# Shaping a minibinder against Legionella FlgN

Our target is the flagellar protein FlgN from Legionella.

Here is its sequence: MAKNNTWYGLNLLPIYVEIVESQLEAAHAQLEKLQAAESQIEGIDPRTLMRLNKLYSSQKMDNWVFFDQCKQWRNSNPNTEQLRLIAYVEKNAAQLDLISRQILVLIESLQQKRRQEMADTGFDWLLKTFSGKSR

And here is the starting minibinder: MNIERLVHRVKFNFRVYFRLARHDPELFKEEKKKFYKEAKKLKKKVLKEYFEAIEKGDPDSEEEIEELEEYLEELEKILEILEKDIKKYKK

In silico complex, binder last:
């Protein structure tokens, strides 16, 4: 028996549709930005990459909330239109999960590139500044 | 359900709350109250776990204590906003 009865009724279904659409739209836009930055090494500063990693890692953790809420709604006698919207939320949440994983992979790739470039730059700086004395 | 999942559910439902808050204060009043009660109940649960971890005091508890402190900070911020907003529709 669920002691915390915190799940919302079918009357909030349109709000969840709005949320999942908004998050999916933002994720698509973010993926495009990161793909463009992949071709130009200076595209995104490191603090932004860290914030994006936290955001989309959290989005992965949010996925169970979408599906658990939809499961509760399916058990509450939804009508045909409500079933259609529940399925729509489930479909878009699944797509959001896939895109979030793509974003996280791309962030890791960009962070690895930046670490390598910083290592190369630091090495060059050491060679120019200090190894003029054979270091 | 573990505390990490519950905290993430509260954080998710805070986004739902933001959309509800754009409506007439009387619309969705009960859903707003339900969310507030959820967040308060969770804060009490996290506080209990926090004090138990402090009392235990072993090295493995330090990471747990820091994580629980972060959750408490987040829940406090959420509750402050909710309490301010809930006062609006008591009128």
């Amino acid at each position: 028996m669920a002691k915390n009865n915190t799940w919302y009724g079918l009357n909030l279904l349109p709000i969840y549709v709005e949320i999942v659409e908004s998050q999916l739209e933002a994720a698509h836009a973010q993926l495009e930005k990161l793909q463009a930055a992949e071709s130009q090494i200076e595209g995104i500063d490191p603090r932004t990459l860290m914030r994006l990693n936290k955001l989309y890692s959290s989005q992965k953790m949010d996925n169970w909330v979408f599906f658990d809420q939809c499961k509760q709604w399916r058990n509450s006698n939804p009508n045909t239109e409500q079933l259609r919207l529940i399925a729509y939320v489930e479909k878009n949440a699944a797509q959001l999960d896939l895109i979030s994983r793509q974003i996280l992979v791309l962030i890791e790739s960009l962070q690895q590139k930046r670490r390598q470039e910083m290592a190369d730059t630091g090495f060059d700086w050491l060679l120019k500044t200090f190894s003029g004395k054979s270091r | 359900m573990n505390i990490e999942r519950l905290v993430h559910r509260v954080k998710f439902n805070f986004r739902v709350y933001f959309r509800l808050a754009r409506h007439d204060p009387e619309l969705f009043k009960e859903e707003k109250k339900k969310f507030y009660k959820e967040a308060k109940k969770l804060k009490k649960k996290v506080l209990k776990e926090y004090f138990e971890a402090i009392e235990k005091g072993d090295p493995d508890s330090e990471e747990e204590i820091e994580e629980l402190e972060e959750y408490l900070e987040e829940l406090e911020k959420i509750l402050e906003i909710l309490e301010k907003d809930i006062k609006k529709y008591k009128k």

The structures and binding effects I describe, however plausible, are computed rather than measured.

## The middle and ends of the first helix

We begin with two binder mutations, Phe12Met and His23Lys. According to the model, they probably boost affinity. Flexible Met12 keeps the ring's contacts with target Tyr16, Asp62, Val65 and Phe66, and also reaches Ile19. Where histidine only grazed target Ile15, Lys23 rests against it and forms a salt bridge with Glu18. Either could explain the gain, and both go forward in what I'll call the current lead.

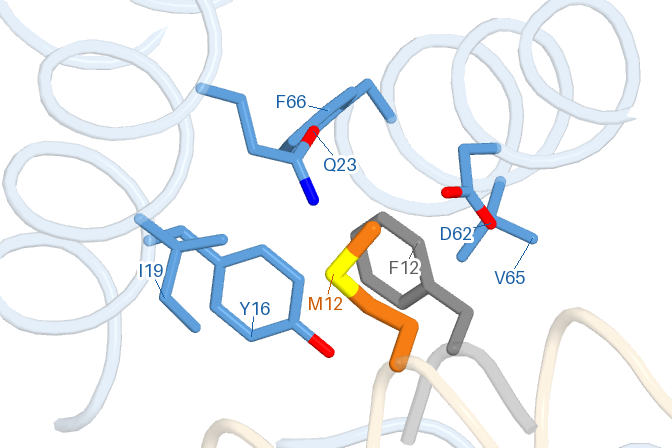
Phe12Met, with the old side chain gray, the new one orange, and target residues including Tyr16, Ile19 and Phe66 blue. Dashes in these pictures mark polar contacts in a single prediction; a bond that most other predictions lack is treated as absent in the text.

Round two brings His8Ser and Arg15Lys, and the predicted effect on binding is favorable. Histidine hydrogen-bonded to the backbone of target Ser58; the smaller serine bonds to Asp62 and sits against Trp64. Binder position 15 gives up its salt bridge to target Asp62, but binder Lys11 picks one up. So that acid has new partners, which may suit it better. We keep both mutations.

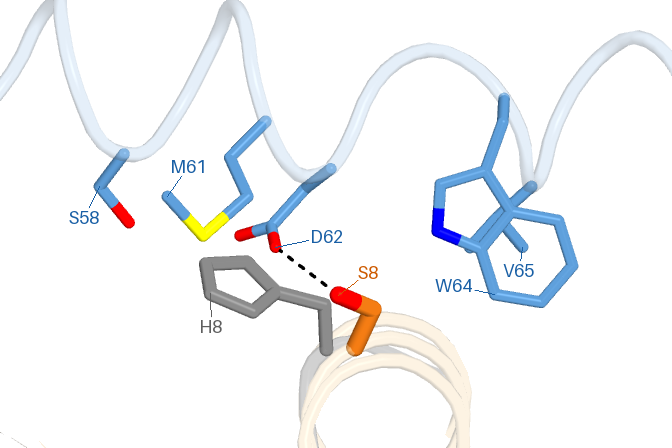
His8Ser beside target Ser58, Asp62 and Trp64.

Next come Met1Asp and Val16Met, which in the prediction seem to hurt binding badly. Aspartate loses the methionine's contact with target Trp64. Met16 trades target Trp7 for Tyr8 and Ile19, while binder Arg9 lets go of target Val65 and Gln69. Lost hydrophobic contact at the tip or crowding in the middle could be responsible. The current lead stays.

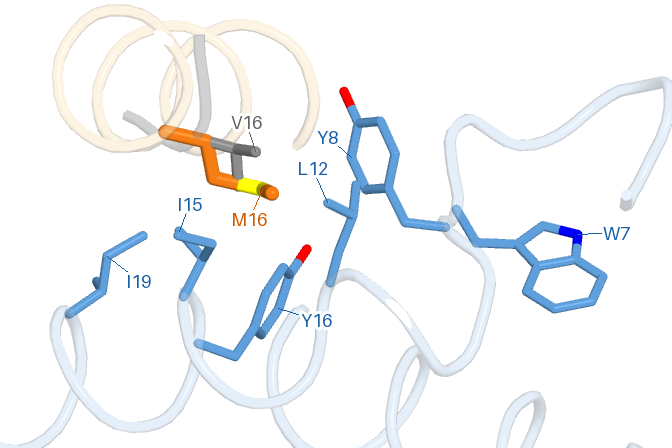
Val16Met among target Trp7, Tyr8, Ile15 and Ile19.

## Where the first and second helices meet the target

In the Lys15Ile and Phe35Leu mutant, predicted binding is roughly preserved. Isoleucine leans on target Ile19 as lysine did, and on the second helix, leucine takes over the ring's contact with target Trp7. Apparently neither contact needs more than a nonpolar surface. We carry neither forward.

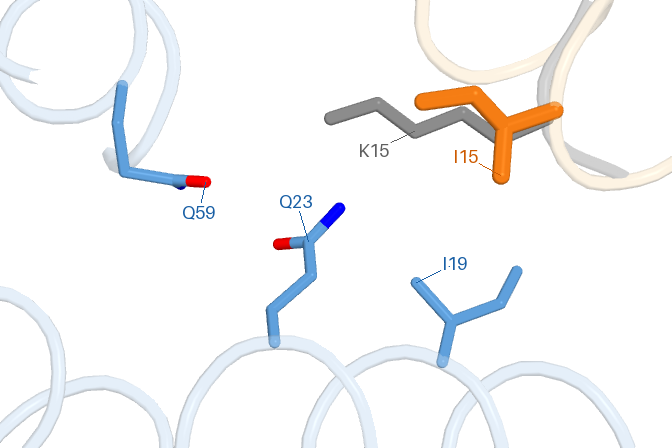
Lys15Ile near target Ile19, Gln23 and Gln59.

Round five combines Asn13Thr, Arg19Val and Phe35Leu, and the modelled interaction keeps about the strength of the current lead. Binder positions 13 and 35 still touch target Trp7. Val19 retains target Ile15 and Ile19 but loses the salt bridge to Glu18. That bridge may be dispensable, or new packing by binder Val16 and Phe28 may compensate. Nothing is adopted.

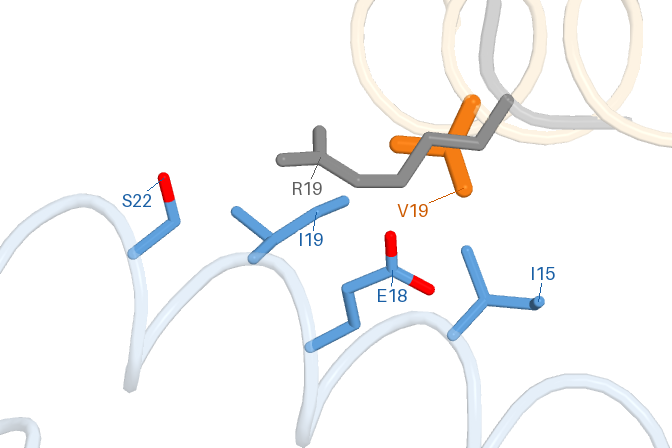
Arg19Val facing target Ile15, Glu18 and Ile19.

Now take Lys11Ala, Arg19Lys and Tyr71Phe. The model says they probably lower affinity sharply, so we leave them behind. Lys19 preserves the bridge to target Glu18, and binder Tyr71, on the third helix, was only brushing target Met61. Alanine, however, loses both the hydrogen bond to target Ser58 and the salt bridge to Asp62. I suspect that loss most, although binder Arg9 also sheds contacts.

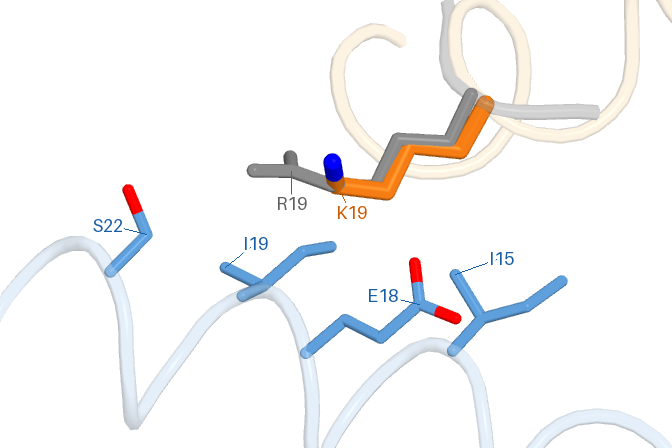
Arg19Lys alongside target Ile15, Glu18 and Ile19.

For Lys34His with Glu70Asp, the computed effect on binding is about neutral. Lys34 had no stable partner, and histidine merely skims target Asn4 and Trp7. On the third helix, Asp70 turns a glancing contact with target Lys54 into a salt bridge. An added ion pair need not pay off, perhaps because both charges must give up water. The current lead stands.

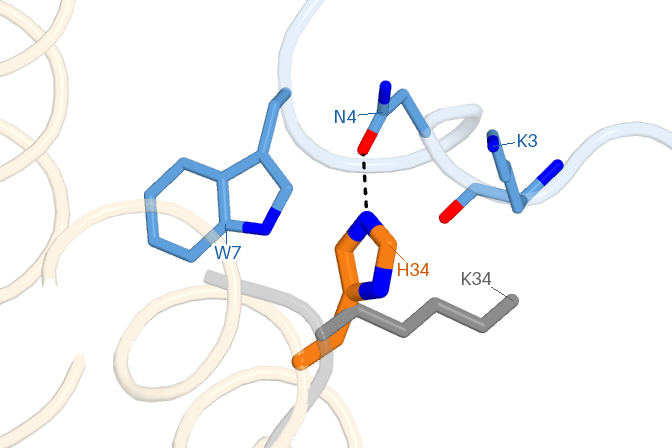
Lys34His near target Lys3, Asn4 and Trp7.

## Around the target's Trp7 loop

Round eight pairs Asn13Ser with Phe28Trp, which seem to matter little for predicted binding. Serine stays against target Trp7, as asparagine did, and adds hydrogen bonds to Trp7 and Tyr8. Binder Phe28 rested on target Thr6, whereas the bulkier tryptophan only grazes Trp7, Asn11 and Leu12. A gain and a loss may cancel, and we keep neither.

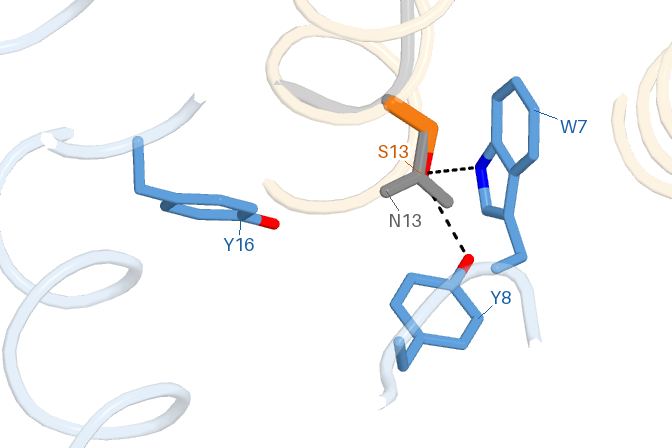
Asn13Ser beside target Trp7, Tyr8 and Tyr16.

In the Arg9His and Asp60Ala mutant, predicted binding is greatly diminished. Arginine lay against target Tyr8 and Val65, paired with Asp68 and hydrogen-bonded to Gln69. Histidine, shorter and mostly uncharged, hardly reaches target Trp64 and Val65, and neighboring binder residues lose hold of target Trp7. Binder position 60 has no lasting contact either way, so position 9 is the likelier cause. Both are dropped.

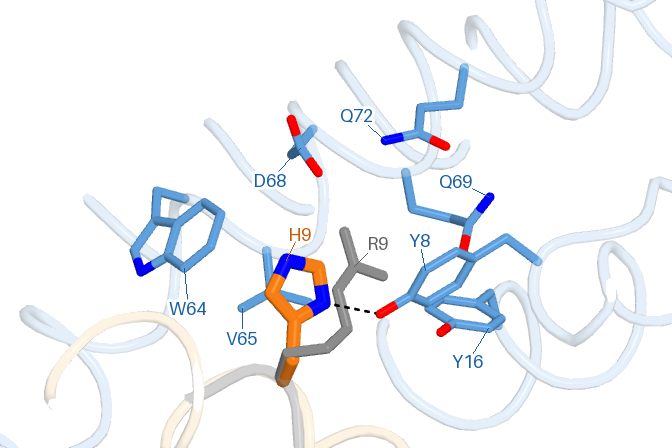
Arg9His with target Tyr8, Val65, Asp68 and Gln69.

With Asn13Tyr and Lys23Ile, the modelled interaction loses strength against the current lead. Tyrosine contacts target Tyr8 in place of Trp7, and binder Arg9 loses target Tyr8, Val65 and Asp68, possibly displaced by the ring. Meanwhile, Ile23 cannot replace lysine's salt bridge to target Glu18. We have two plausible costs, and we pass on the pair.

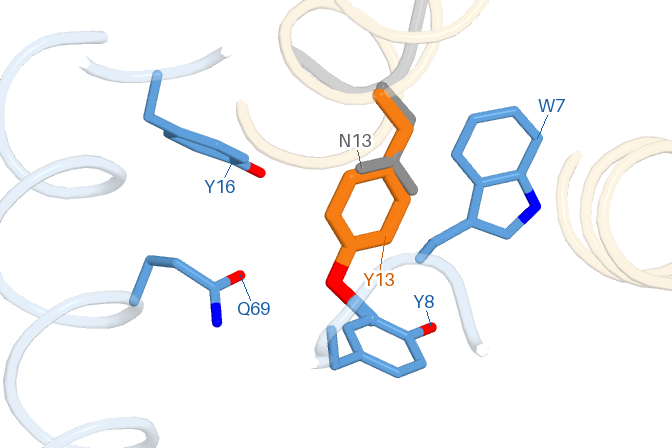
Asn13Tyr near target Trp7, Tyr8 and Gln69.

Round eleven tries Glu4Gln and Tyr17Leu, which, per the model, probably raise affinity. Glutamine touches target Met61 just as glutamate did. Leucine gives up tyrosine's packing against target Trp7 and only brushes Tyr8. Around them, binder Arg9 leaves target Tyr8, Val65 and Asp68 for Trp7, and binder Asn13 gains target Tyr8 and a hydrogen bond to the Thr6 backbone. The benefit may lie in that rearrangement along the loop. Both mutations join the current lead.

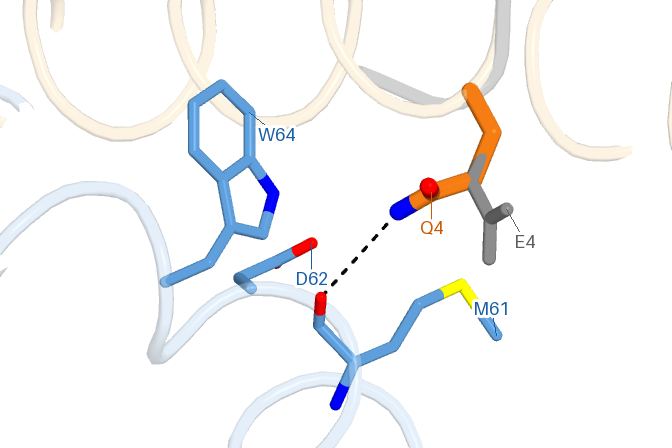
Glu4Gln beside target Met61, Asp62 and Trp64.

Next we have Arg9Trp and Arg19Ile, and the predicted effect is strongly unfavorable for binding. Tryptophan still contacts target Thr6 and Trp7 and adds Asn5, but binder Asn13 loses its bond to the target backbone. Ile19 keeps arginine's packing without the bridge to target Glu18. Since valine was tolerated there earlier, I lean toward the bulky ring at position 9 as the problem. Neither is retained.

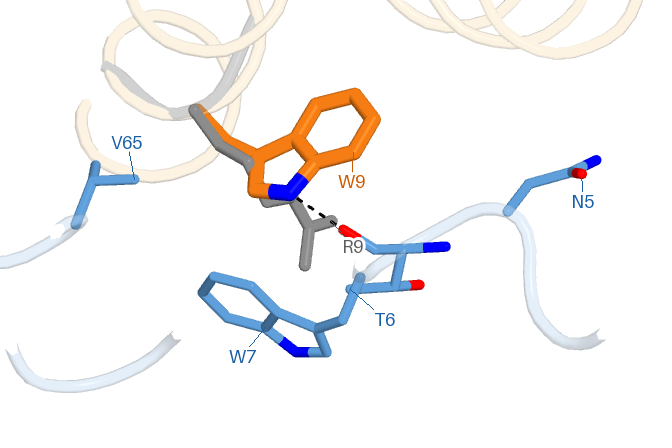
Arg9Trp against target Asn5, Thr6 and Trp7.

## The target's Thr6 and Asp62 patches

Glu38Asp and Tyr71Trp come next, and seem to make little difference to computed binding. The shorter acid loses its contact with target Thr6, and tryptophan finds no steady partner where tyrosine skimmed target Met61. Both contacts look peripheral, and the current lead is unchanged.

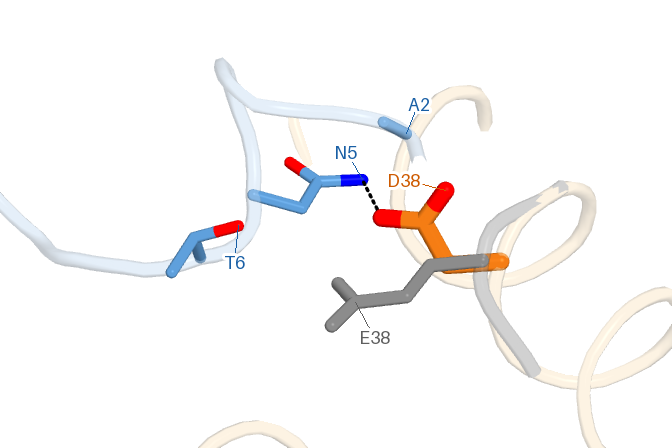
Glu38Asp near target Ala2, Asn5 and Thr6.

In the Met1Phe and Lys11Asn mutant, predicted binding is diminished. Phenylalanine, though hydrophobic, does not keep methionine's contact with target Trp64. Asparagine, short and neutral, scarcely reaches target Asp62, where lysine made a salt bridge. Either loss could matter, and we set both mutations aside.

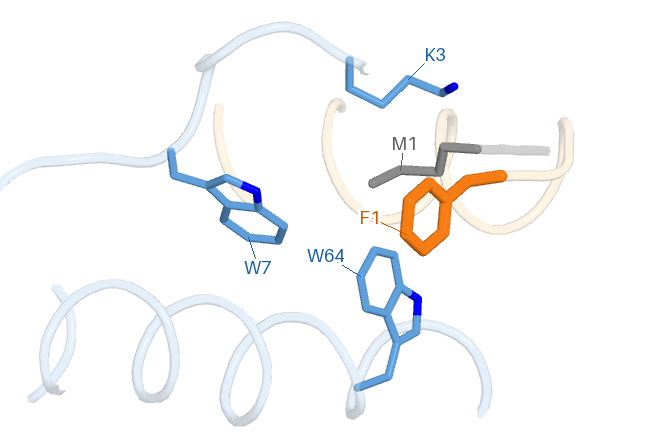
Met1Phe with target Lys3, Trp7 and Trp64.

Round fifteen combines Arg9Asn, Lys15Met and Glu31Lys, and the modelled interaction gains strength over the current lead. Arginine bonded to target Thr6 and lay against Trp7; compact Asn9 bonds to the Thr6 backbone and rests on Asn5. Lys31 settles against target Tyr8 and Leu12, plausibly using its long carbon chain, where glutamate only grazed Tyr8. Met15 stays as marginal as lysine was, and binder Leu6 picks up target Asn4. We cannot divide the credit, and all three go forward.

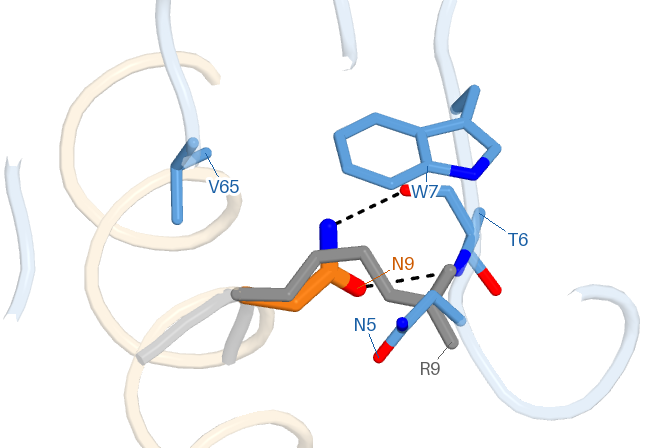
Arg9Asn beside target Asn5, Thr6 and Trp7.

Now consider Lys11Glu and Leu27Phe. By the model's account, they probably lower affinity a great deal. The complex cannot be placed reliably, so we have no new contacts to read. Beforehand, binder Leu27 hardly met target Asn11 and Leu12, while binder Lys11 held target Ser58 and Asp62. Repulsion between the new glutamate and Asp62 is a reasonable guess. The pair is discarded.

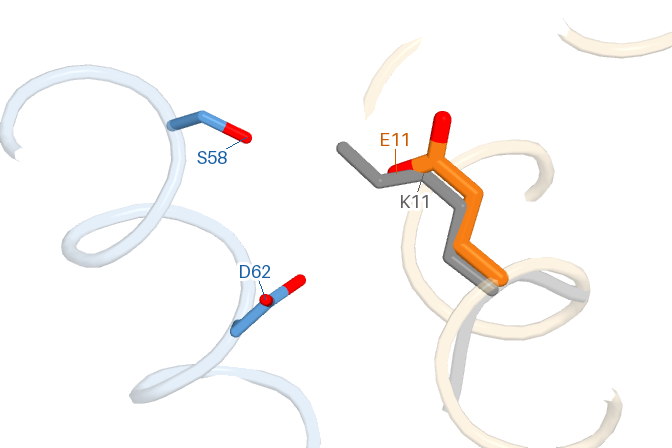
Lys11Glu with target Ser58 and Asp62.

For Lys11Ser with Val16Ile, the expected effect on binding is unfavorable. Isoleucine keeps valine's contacts with target Tyr8, Ile15 and Tyr16, and adds Ile19. Serine holds neither target Ser58 nor Asp62, which suggests that polarity alone cannot replace lysine's reach and charge. We stay with the current lead.

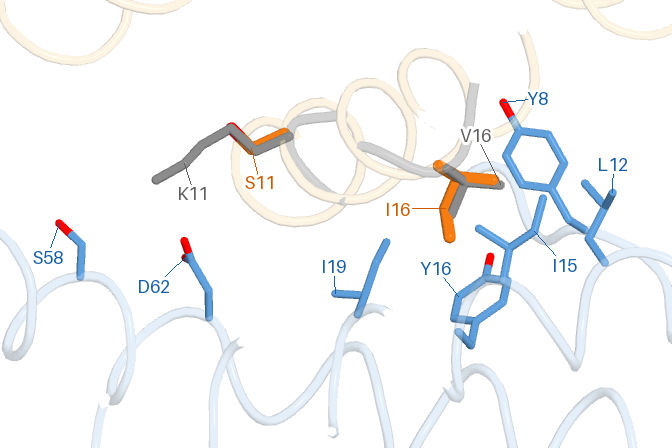
Val16Ile and Lys11Ser with target Ile15, Tyr16, Ile19, Ser58 and Asp62.

Round eighteen brings Asn9Gln and Glu38Asp, which seem to leave predicted binding about where it was. Glutamine keeps the bond to the backbone of target Thr6, adds one to that of Asn5, and touches Trp7. Asp38 bonds to target Thr6, as glutamate does in the current lead. The extra contacts bring no clear gain, for reasons the structure doesn't reveal, and neither mutation is kept.

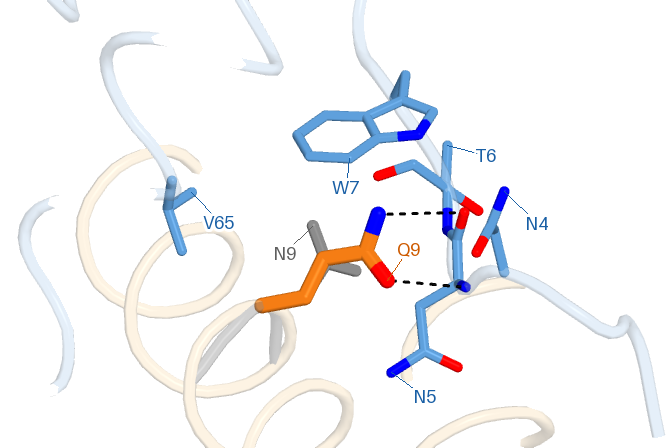
Asn9Gln near target Asn5, Thr6 and Trp7.

## The whole interface

Our best design is the one from round fifteen, predicted to bind far better than the start, with a confidently modelled interface. Relative to the start, it carries Glu4Gln, His8Ser, Arg9Asn, Phe12Met, Arg15Met, Tyr17Leu, His23Lys and Glu31Lys.

Here is its sequence: MNIQRLVSNVKMNFMVLFRLARKDPELFKEKKKKFYKEAKKLKKKVLKEYFEAIEKGDPDSEEEIEELEEYLEELEKILEILEKDIKKYKK

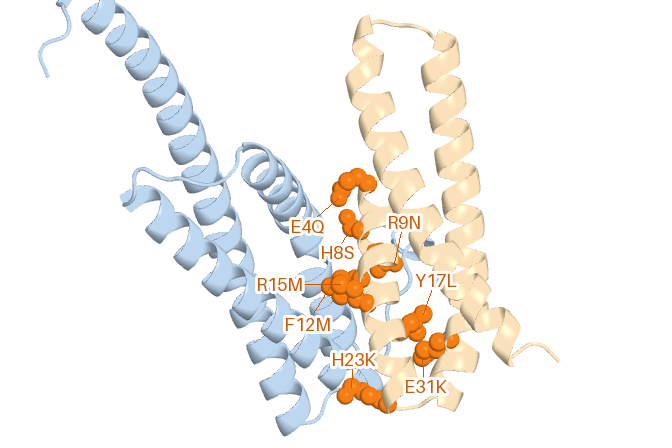
The final complex, with the target pale blue, the binder pale orange, and side chains that differ from the start as orange spheres.

So what does FlgN want from a binder? The mutations always come in groups, so my reading of each position is an inference. The predictions favor a first helix with a nonpolar center: binder Met12, Val16 and Leu20 cover target Leu12, Ile15, Tyr16, Ile19, Val65 and Phe66. Beside that patch, they favor long, positive side chains. Binder Lys11 pairs with target Asp62, supported by the small, polar binder Ser8. Binder Arg19 and Lys23 meet target Glu18, although position 19 can also accept valine.

Along the target's loop, the predictions favor amides at binder positions 9 and 13, bonding to the backbone of target Thr6, with binder Lys31 lying against target Tyr8 and Leu12. Binder positions 15, 34, 35 and 38 look tolerant of the substitutions tried.

They argue against histidine or tryptophan at binder position 9, and suggest caution about enlarging positions 13 and 16 or replacing Met1. Above all, they favor keeping binder Lys11: every variant that replaces it is predicted to bind less well.